Shaping an antibody interface against lamprey macrophage migration inhibitory factor

A lysine projects from a helix of lamprey (Petromyzontidae) macrophage migration inhibitory factor, offering a binder a charged tip, a hydrocarbon stem and a backbone that can hydrogen-bond. The starting antibody Fv engages all three and reaches across to a neighbouring helix. All structures and binding outcomes here are computed, not measured.

Target: MPTFVIHTNVSADRVSASVHDEVTALVAKALGKPVQYVAVHVVPGQLMSFGGTKEPCALAHLSSIGKISPAENKKYSALLSEAMNTHLGIPKDRMYIAFHNQDPANVGWNGSTFA

Starting design: VH: QVQLQQSGAELMKPGASVKISCKATGYTFTFSANEWVKQRPGHGLEWIGEIWPSPGVTNYNEKFKGKATFTADTSSNTAYMQLSSLTSEDSAVYYCARLYFSAKKDETYWGQGTSVTVSS VL: DIKMTQSPSSMYASLGERVTITCKASQDVSFFVSWFQQKPGKSPKTLIYRGNKLYDGVPSRFSGSGSGQDYSLTISSLEYEDMGIYYCLQDIMFSSTFGSGTKLEIK

Backbone model:
């Protein structure tokens, strides 16, 4: 069920055509989850600021059932920030990534939960 | 078109350190890891660890923590492994490999290997 | 750490024979299994990635199968050039483990 959602003020036409494929693979490998369960959502062109300025910035969320811990999150932050800088041109110090560890009972899929 | 070239064979004394290089040529994707693998004569392949050259994330096989240290120079597209406090057990061929991946496929490239011989 | 139990350690087979090599992981590795062939004095060559995907340029007589903890490499009809040592590798979650290898000898 891993999901990665990123909201950014970068316009849609500046988003790399490969971002979904490459971020999907990164998330799958980093979390040890099959690629078919990974969802990636890039939300461009948003009214946003960071530190009081409107230069390129982002707010992101990584959610997973397990594999979310302080030590692992540092590795995810390093890799995902690099990927977002490469694909969207967002400086790494102008984004936040929130990490969410999900209870299997709180994730629905295919008409059921993962409980 | 991607090729990995490793530095040449090394003859070392016990207690010394050695640094092996692995240079990638040809265009590369942003998502790549540089892997390091040991093979002693008559033995199988053993994973030492990896470096993601940008941003420099490293992961070590616990057995090799304190023995191997990875670095990378992204401007020259070169990864390095340093082996410290060499003993005869460090005599082996060391391979680097580069893994490039996307949701659709992986691309794996192997270096030619670097022979390290530690003589007493 | 995830252990990879590869079997057999060695085997003899005839030309044209179907050959199967197996690897069992100590936990679910979600198809993050690759298979390699190594000739004496040469670097390994990738045969299969992500459990069952054939690497570019590898003959179609090679195939990968399995899921969860259990993975197999099959050569549908053995050829002379297939002699060598075969390794599986799991590479999940920033960690990797090779199987111990299978030496494949002809006749």
């Amino acid at each position: 069920m891993p999901t990665f959602v990123i909201h950014t003020n970068v316009s849609a036409d500046r988003v790399s055509a490969s971002v979904h494929d490459e971020v999907t693979a990164l998330v799958a490998k980093a979390l040890g989850k099959p690629v078919q369960y990974v969802a990636v959502h890039v939300v461009p062109g948003q009214l946003m600021s960071f530190g009081g300025t409107k230069e390129p910035c982002a707010l992101a969320h990584l959610s997973s059932i397990g594999k979310i811990s302080p030590a692992e999150n540092k590795k995810y932050s390093a890799l995902l920030s690099e990927a977002m800088n490469t694909h969207l041109g967002i400086p790494k110090d102008r984004m936040y990534i929130a990490f969410h560890n999900q209870d299997p009972a709180n994730v629905g899929w295919n008409g059921s939960t993962f409980a | 078109q991607v090729q990995l070239q490793q530095s040449g064979a090394e003859l070392m004394k016990p207690g010394a350190s050695v640094k092996i290089s692995c240079k990638a040529t040809g265009y590369t994707f942003t998502f790549s890891a540089n892997e390091w693998v040991k093979q002693r004569p008559g033995h199988g392949l053993e994973w030492i660890g990896e470096i993601w050259p940008s941003p420099g994330v490293t992961n070590y096989n616990e057995k090799f923590k304190g023995k191997a240290t990875f670095t990378a120079d992204t401007s020259s597209n070169t990864a390095y492994m340093q082996l410290s406090s060499l003993t005869s057990e460090d005599s082996a061929v060391y391979y680097c490999a580069r893994l490039y991946f996307s949701a659709k496929k992986d691309e794996t490239y192997w270096g030619q290997g670097t022979s390290v011989t530690v003589s007493s | 750490d995830i252990k990879m139990t590869q079997s057999p350690s060695s085997m003899y087979a005839s030309l044209g024979e179907r050959v199967t090599i197996t690897c069992k992981a100590s936990q679910d590795v979600s198809f993050f299994v690759s298979w390699f062939q190594q000739k004496p004095g040469k670097s390994p060559k990738t045969l299969i990635y992500r459990g069952n995907k054939l690497y570019d340029g590898v003959p179609s007589r090679f195939s990968g199968s399995g899921s969860g903890q259990d993975y197999s490499l099959t050569i549908s009809s053995l050829e002379y050039e297939d002699m060598g040592i075969y390794y599986c590798l799991q590479d999940i979650m920033f960690s990797s483990t090779f199987g111990s290898g299978t030496k494949l000898e002809i006749k």

Binder residues are marked VH or VL, and unmarked residues belong to the target, including that lysine, Lys29. Numbering is sequential along each chain. Each variant is made from, and compared with, the best design so far, called the reference.

1. VH S54F scores far below the starting design. VH Ser54 hydrogen-bonds to Glu82, whereas phenylalanine has no hydroxyl and needs much more room. The variant cannot be placed reliably on the target, so a lost bond or crowding is only an inference.

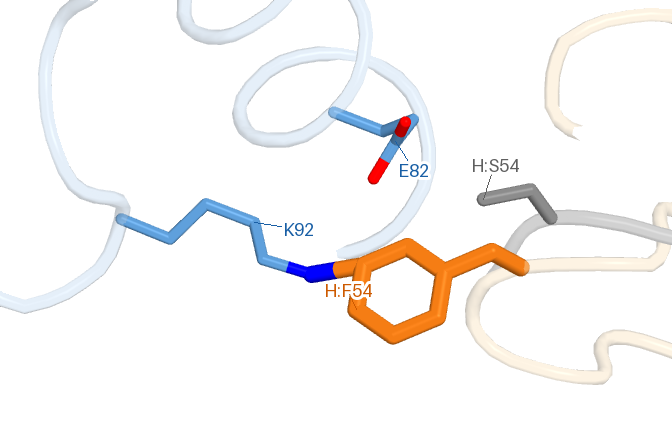
VH S54F beside Glu82 and Lys92, with the old side chain gray, the new one orange and target residues blue. In every panel, a dashed line is a polar contact in that particular model; the text goes by what most predictions agree on, which may be fewer bonds.

2. VH F31N + VL D91Y + VL I92S + VL F94L comes out behind in the prediction. It removes two interface rings, an isoleucine lying against Gly32 and the aspartate that forms a salt bridge with Lys29. Its new contacts are uncertain, and no single mutation can be blamed.

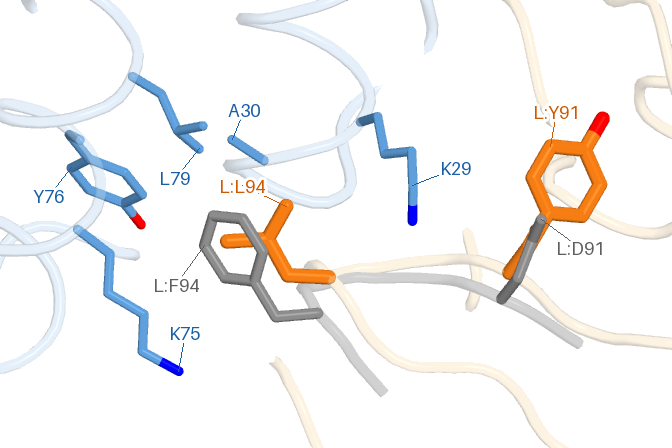
VL F94L and VL D91Y with Lys29, Ala30, Lys75, Tyr76 and Leu79.

3. VL F94Y is predicted to weaken binding greatly. VL Phe94 nestles among Ala30, Lys75, Tyr76 and Leu79, between the helices. No dependable structure emerges, but the added hydroxyl may be costly to bury in these largely nonpolar surroundings.

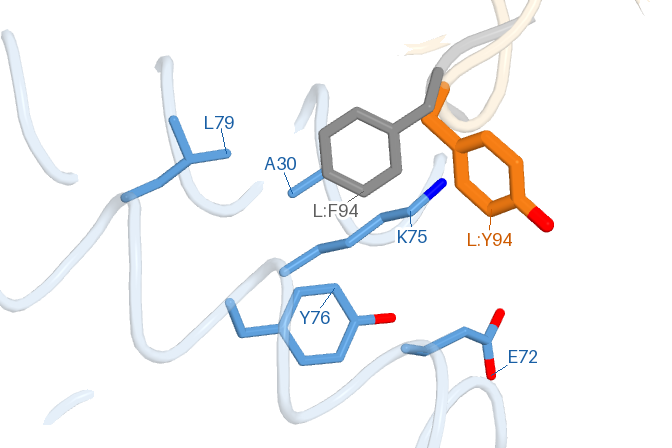
VL F94Y, laid onto the reference pose, with Ala30, Lys75, Tyr76 and Leu79.

4. VH F101V is inferior by the score. The original ring, in CDR-H3, covers Ala25 and Lys29. Valine is also hydrophobic but may be too short to reach them, although the model is too uncertain to confirm this.

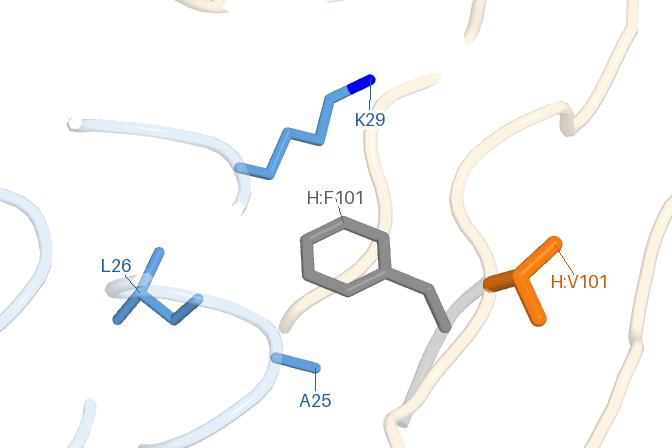
VH F101V with Ala25, Leu26 and Lys29.

5. VH F101G comes out far behind, again without a trustworthy placement. Glycine leaves no side chain to cover Ala25 and Lys29, and it probably loosens the loop too.

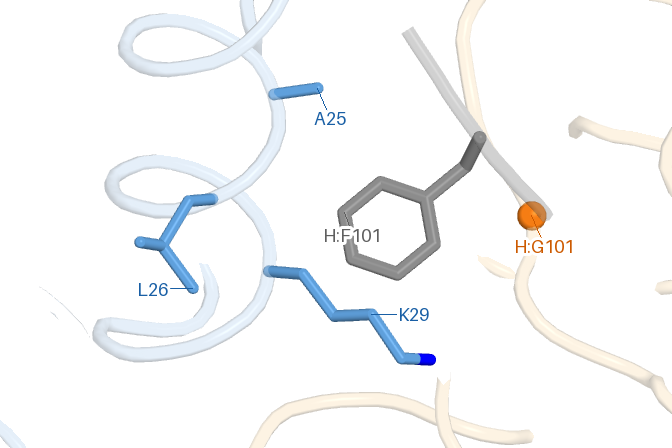
VH F101G, overlaid on the reference pose, with Ala25, Leu26 and Lys29.

6. VH P55K + VH F101Q + VH K104H + VL D91G scores far below the reference. There, VH Pro55 rests on Ala78, Leu79 and Glu82, while VH Lys104 only grazes Asp21. Making two nonpolar contact residues polar and deleting the acidic partner of Lys29 could each hurt, but the variant's arrangement is unresolved.

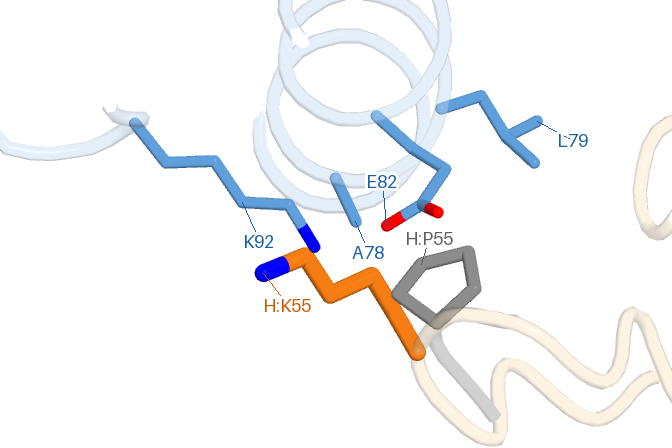
VH P55K, laid onto the reference pose, with Ala78, Leu79 and Glu82.

7. With VL M93D, binding is predicted to weaken sharply. VL Met93 lies against Gly32 and Lys67, and its backbone hydrogen-bonds to that of Lys29. The new contacts cannot be assigned, but a short, charged side chain may pay heavily for shedding water so near the target backbone.

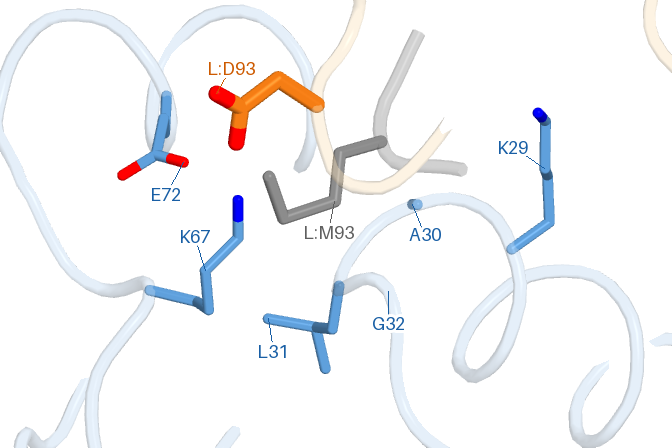
VL M93D with Lys29, Gly32, Lys67 and Glu72.

8. VH F29K + VL M93G comes out ahead and becomes the reference. VH position 29 makes no lasting target contact before or after, and VL Gly93 only brushes Lys29, Ala30 and Gly32. VH Trp52 gains Ala30, while VH Ala103 loses Asp21 and Thr24. Glycine may let the loop settle differently, but the contacts do not explain the gain, and neither mutation is tested alone.

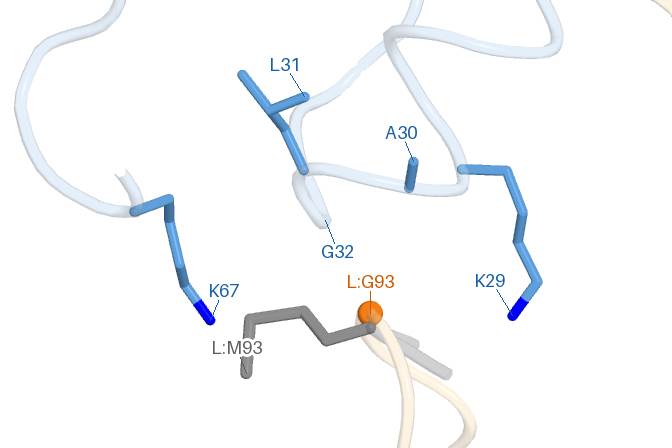
VL M93G with Lys29, Ala30, Gly32 and Lys67.

9. VH F101L is predicted to strengthen binding and is carried forward. Leucine stays against Lys29 but gives up Ala25, and, among other shifts, VH Tyr100 gains a hydrogen bond to Glu22. Leucine reaches farther than valine or glycine, which suggests that this position needs nonpolar length more than a ring, although those two were tried in an earlier reference.

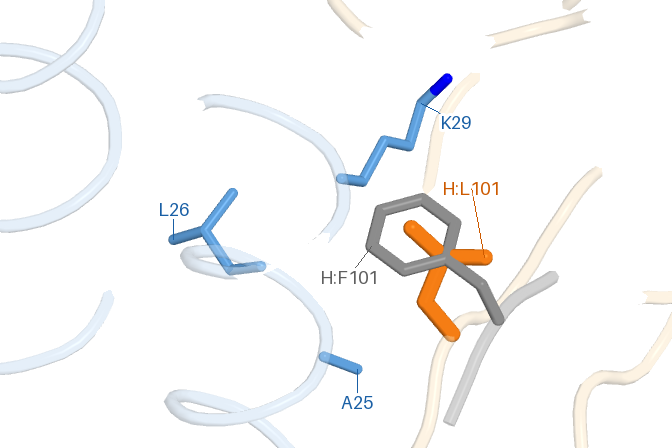
VH F101L with Ala25, Leu26 and Lys29.

10. VH F31N scores about level with the reference and is not kept. Ring contacts with Leu26, Leu79, Glu82 and Ala83 give way to a hydrogen bond with the Glu22 backbone. VH Ser54 and VH Tyr100 lose their hydrogen bonds, while VH Ala103 gains one to Asp21. The exchanges appear to balance.

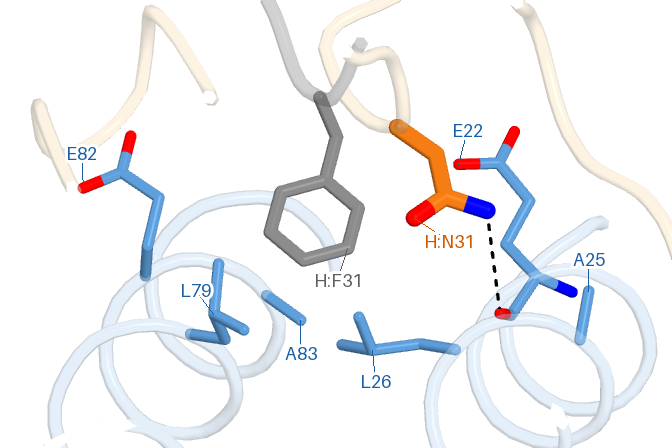
VH F31N with Glu22, Leu26, Leu79, Glu82 and Ala83.

11. VH S54Y + VH Y100N + VH L101N + VL D91E is far inferior by the score. VH Tyr54 touches Glu82 without the serine's hydrogen bond, and VH Asn100 lets go of Glu22. VH Asn101 and VL Glu91 scarcely reach Lys29, so the salt bridge disappears even though the charge is conserved. Any of these losses could contribute.

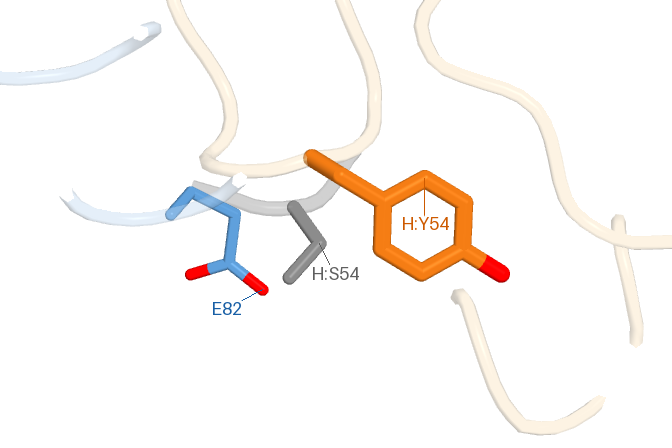
VH S54Y beside Glu82.

12. VH P55A scores above the reference and replaces it. Alanine keeps Leu79 and Glu82 but loses Ala78. VH Leu101 gains Ala25, while the hydrogen bonds of VH Ser54 and VH Tyr100 vanish. These contacts offer no clear explanation, though removing the proline ring may let CDR-H2 relax against the helix.

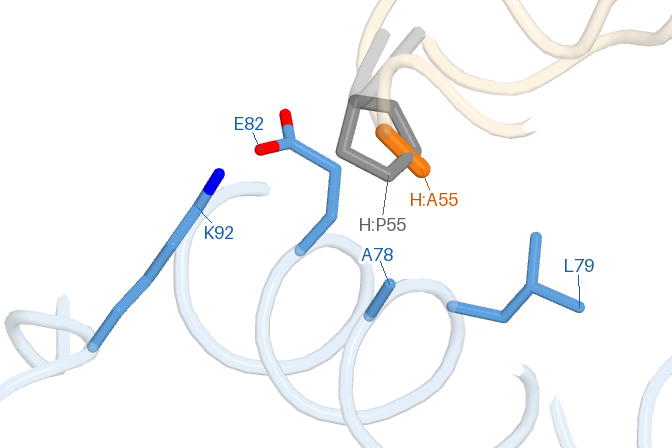
VH P55A with Ala78, Leu79 and Glu82.

13. VH F31T + VH S102F + VH A103R + VL S30L comes out behind. VH Phe102 reaches Glu22 and Leu26, VH Arg103 forms a salt bridge with Glu22, and VL Leu30 adds contact with Lys33. However, VH Thr31 retains little of the ring's packing, the backbone bond from VH position 103 to Asp21 goes, and VH Leu101 leaves Ala25 and Lys29. The new contacts seem not to repay those displaced.

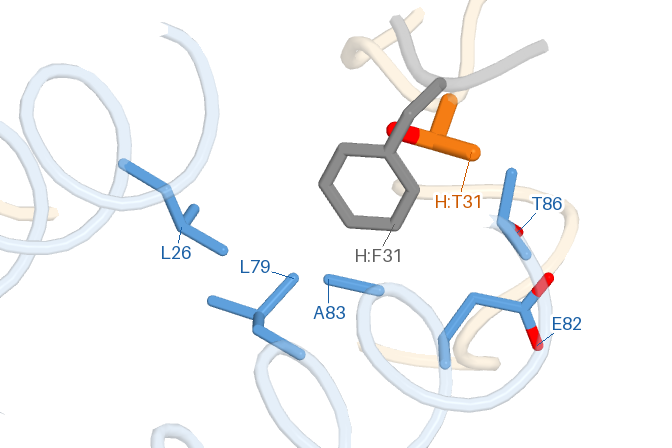
VH F31T with Leu26, Leu79, Glu82, Ala83 and Thr86.

14. VH A103K is predicted to weaken binding. Lysine still touches Asp21 and Thr24, but alanine's backbone bond to Asp21 is lost, as is the salt bridge that VH Lys104 makes there in the reference. A positive charge near an acid need not pair with it, and here the longer side chain probably disturbs the loop.

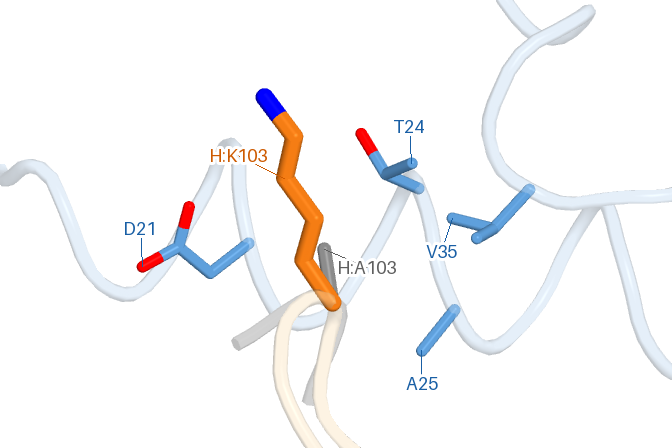
VH A103K with Asp21, Thr24, Ala25 and Val35.

15. VH F31V leaves the prediction essentially unchanged, so the reference stands. Valine keeps only Ala83 of the ring's partners, VH Lys104 loses Asp21, and VL Phe32 loses Ala28. As with asparagine, the result suggests that a ring at VH position 31 is dispensable.

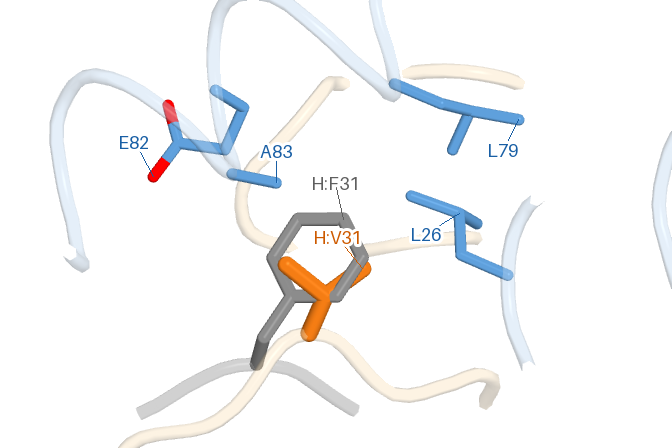
VH F31V with Leu26, Leu79, Glu82 and Ala83.

16. VL F94Y, now made in the current reference, scores below it. Tyrosine meets the same Ala30, Lys75, Tyr76 and Leu79 as phenylalanine, and VL Asp91 even regains a salt bridge to Lys29 that had lapsed. Lost contacts therefore do not explain the result, but burying a hydroxyl without a partner could account for both tests of this mutation.

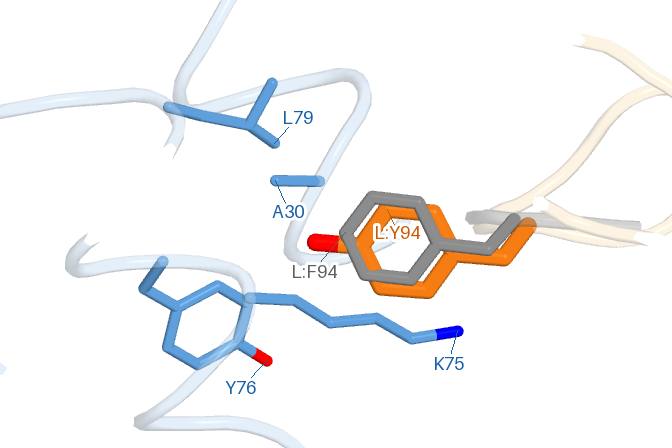
VL F94Y with Ala30, Lys75, Tyr76 and Leu79.

17. VH F31I + VH S102T + VL F32W + VL D91Y is superior by the score and is adopted. VL Trp32 preserves packing against Ala28 and Lys29 and adds a hydrogen bond to the Lys33 backbone, which a phenylalanine ring cannot supply. VL Tyr91 keeps the backbone hydrogen bond to Lys29 without an acidic side chain. VH Ile31 rests on Glu82 and Ala83, VH Thr102 stays peripheral, and VH Ala103 gains a bond to Asp21 as VH Lys104 loses its salt bridge. The tryptophan is a plausible contributor, but the credit belongs to the set.

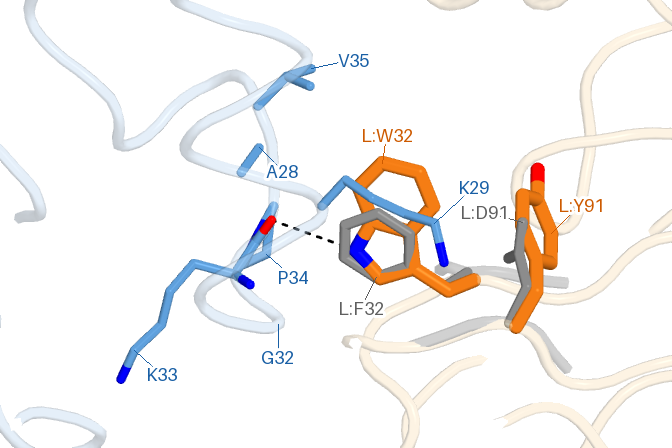
VL F32W and VL D91Y with Ala28, Lys29, Gly32 and Lys33.

Variant 17 is the best design overall and scores far above the start, with a confidently predicted interface. It carries VH F29K + F31I + P55A + F101L + S102T and VL F32W + D91Y + M93G.

Final design: VH: QVQLQQSGAELMKPGASVKISCKATGYTKTISANEWVKQRPGHGLEWIGEIWPSAGVTNYNEKFKGKATFTADTSSNTAYMQLSSLTSEDSAVYYCARLYLTAKKDETYWGQGTSVTVSS VL: DIKMTQSPSSMYASLGERVTITCKASQDVSFWVSWFQQKPGKSPKTLIYRGNKLYDGVPSRFSGSGSGQDYSLTISSLEYEDMGIYYCLQYIGFSSTFGSGTKLEIK

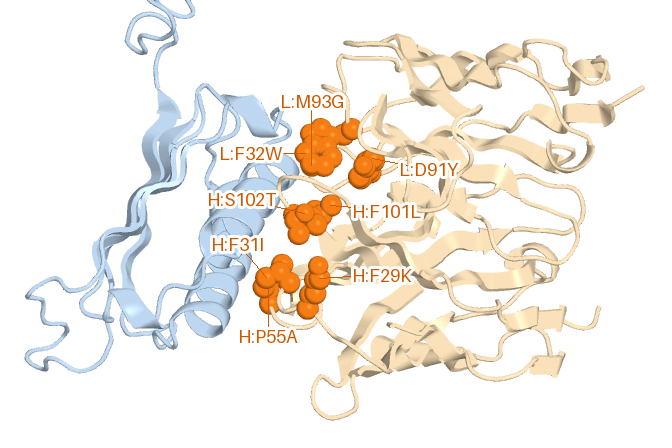
The final complex, with the target pale blue, the binder pale orange and side chains that differ from the start as orange spheres.

The predictions favor a binder that surrounds target Lys29 with nonpolar side chains and backbone hydrogen bonds. VH Trp52, VH Leu101 and VL Trp32 provide the packing, while VL positions 91 and 93 provide the bonds, and a salt bridge appears optional. Between the helices, phenylalanine is preferred to tyrosine at VL position 94. Small residues suit the close approaches: VH Ser54 and VH Ala55 by Glu82, VH Ala103 by Asp21, and perhaps VL Gly93. VH position 31 tolerates varied side chains. The predictions disfavor aromatic bulk at VH position 54, valine or glycine at VH position 101, long basic side chains at VH position 103 and aspartate at VL position 93.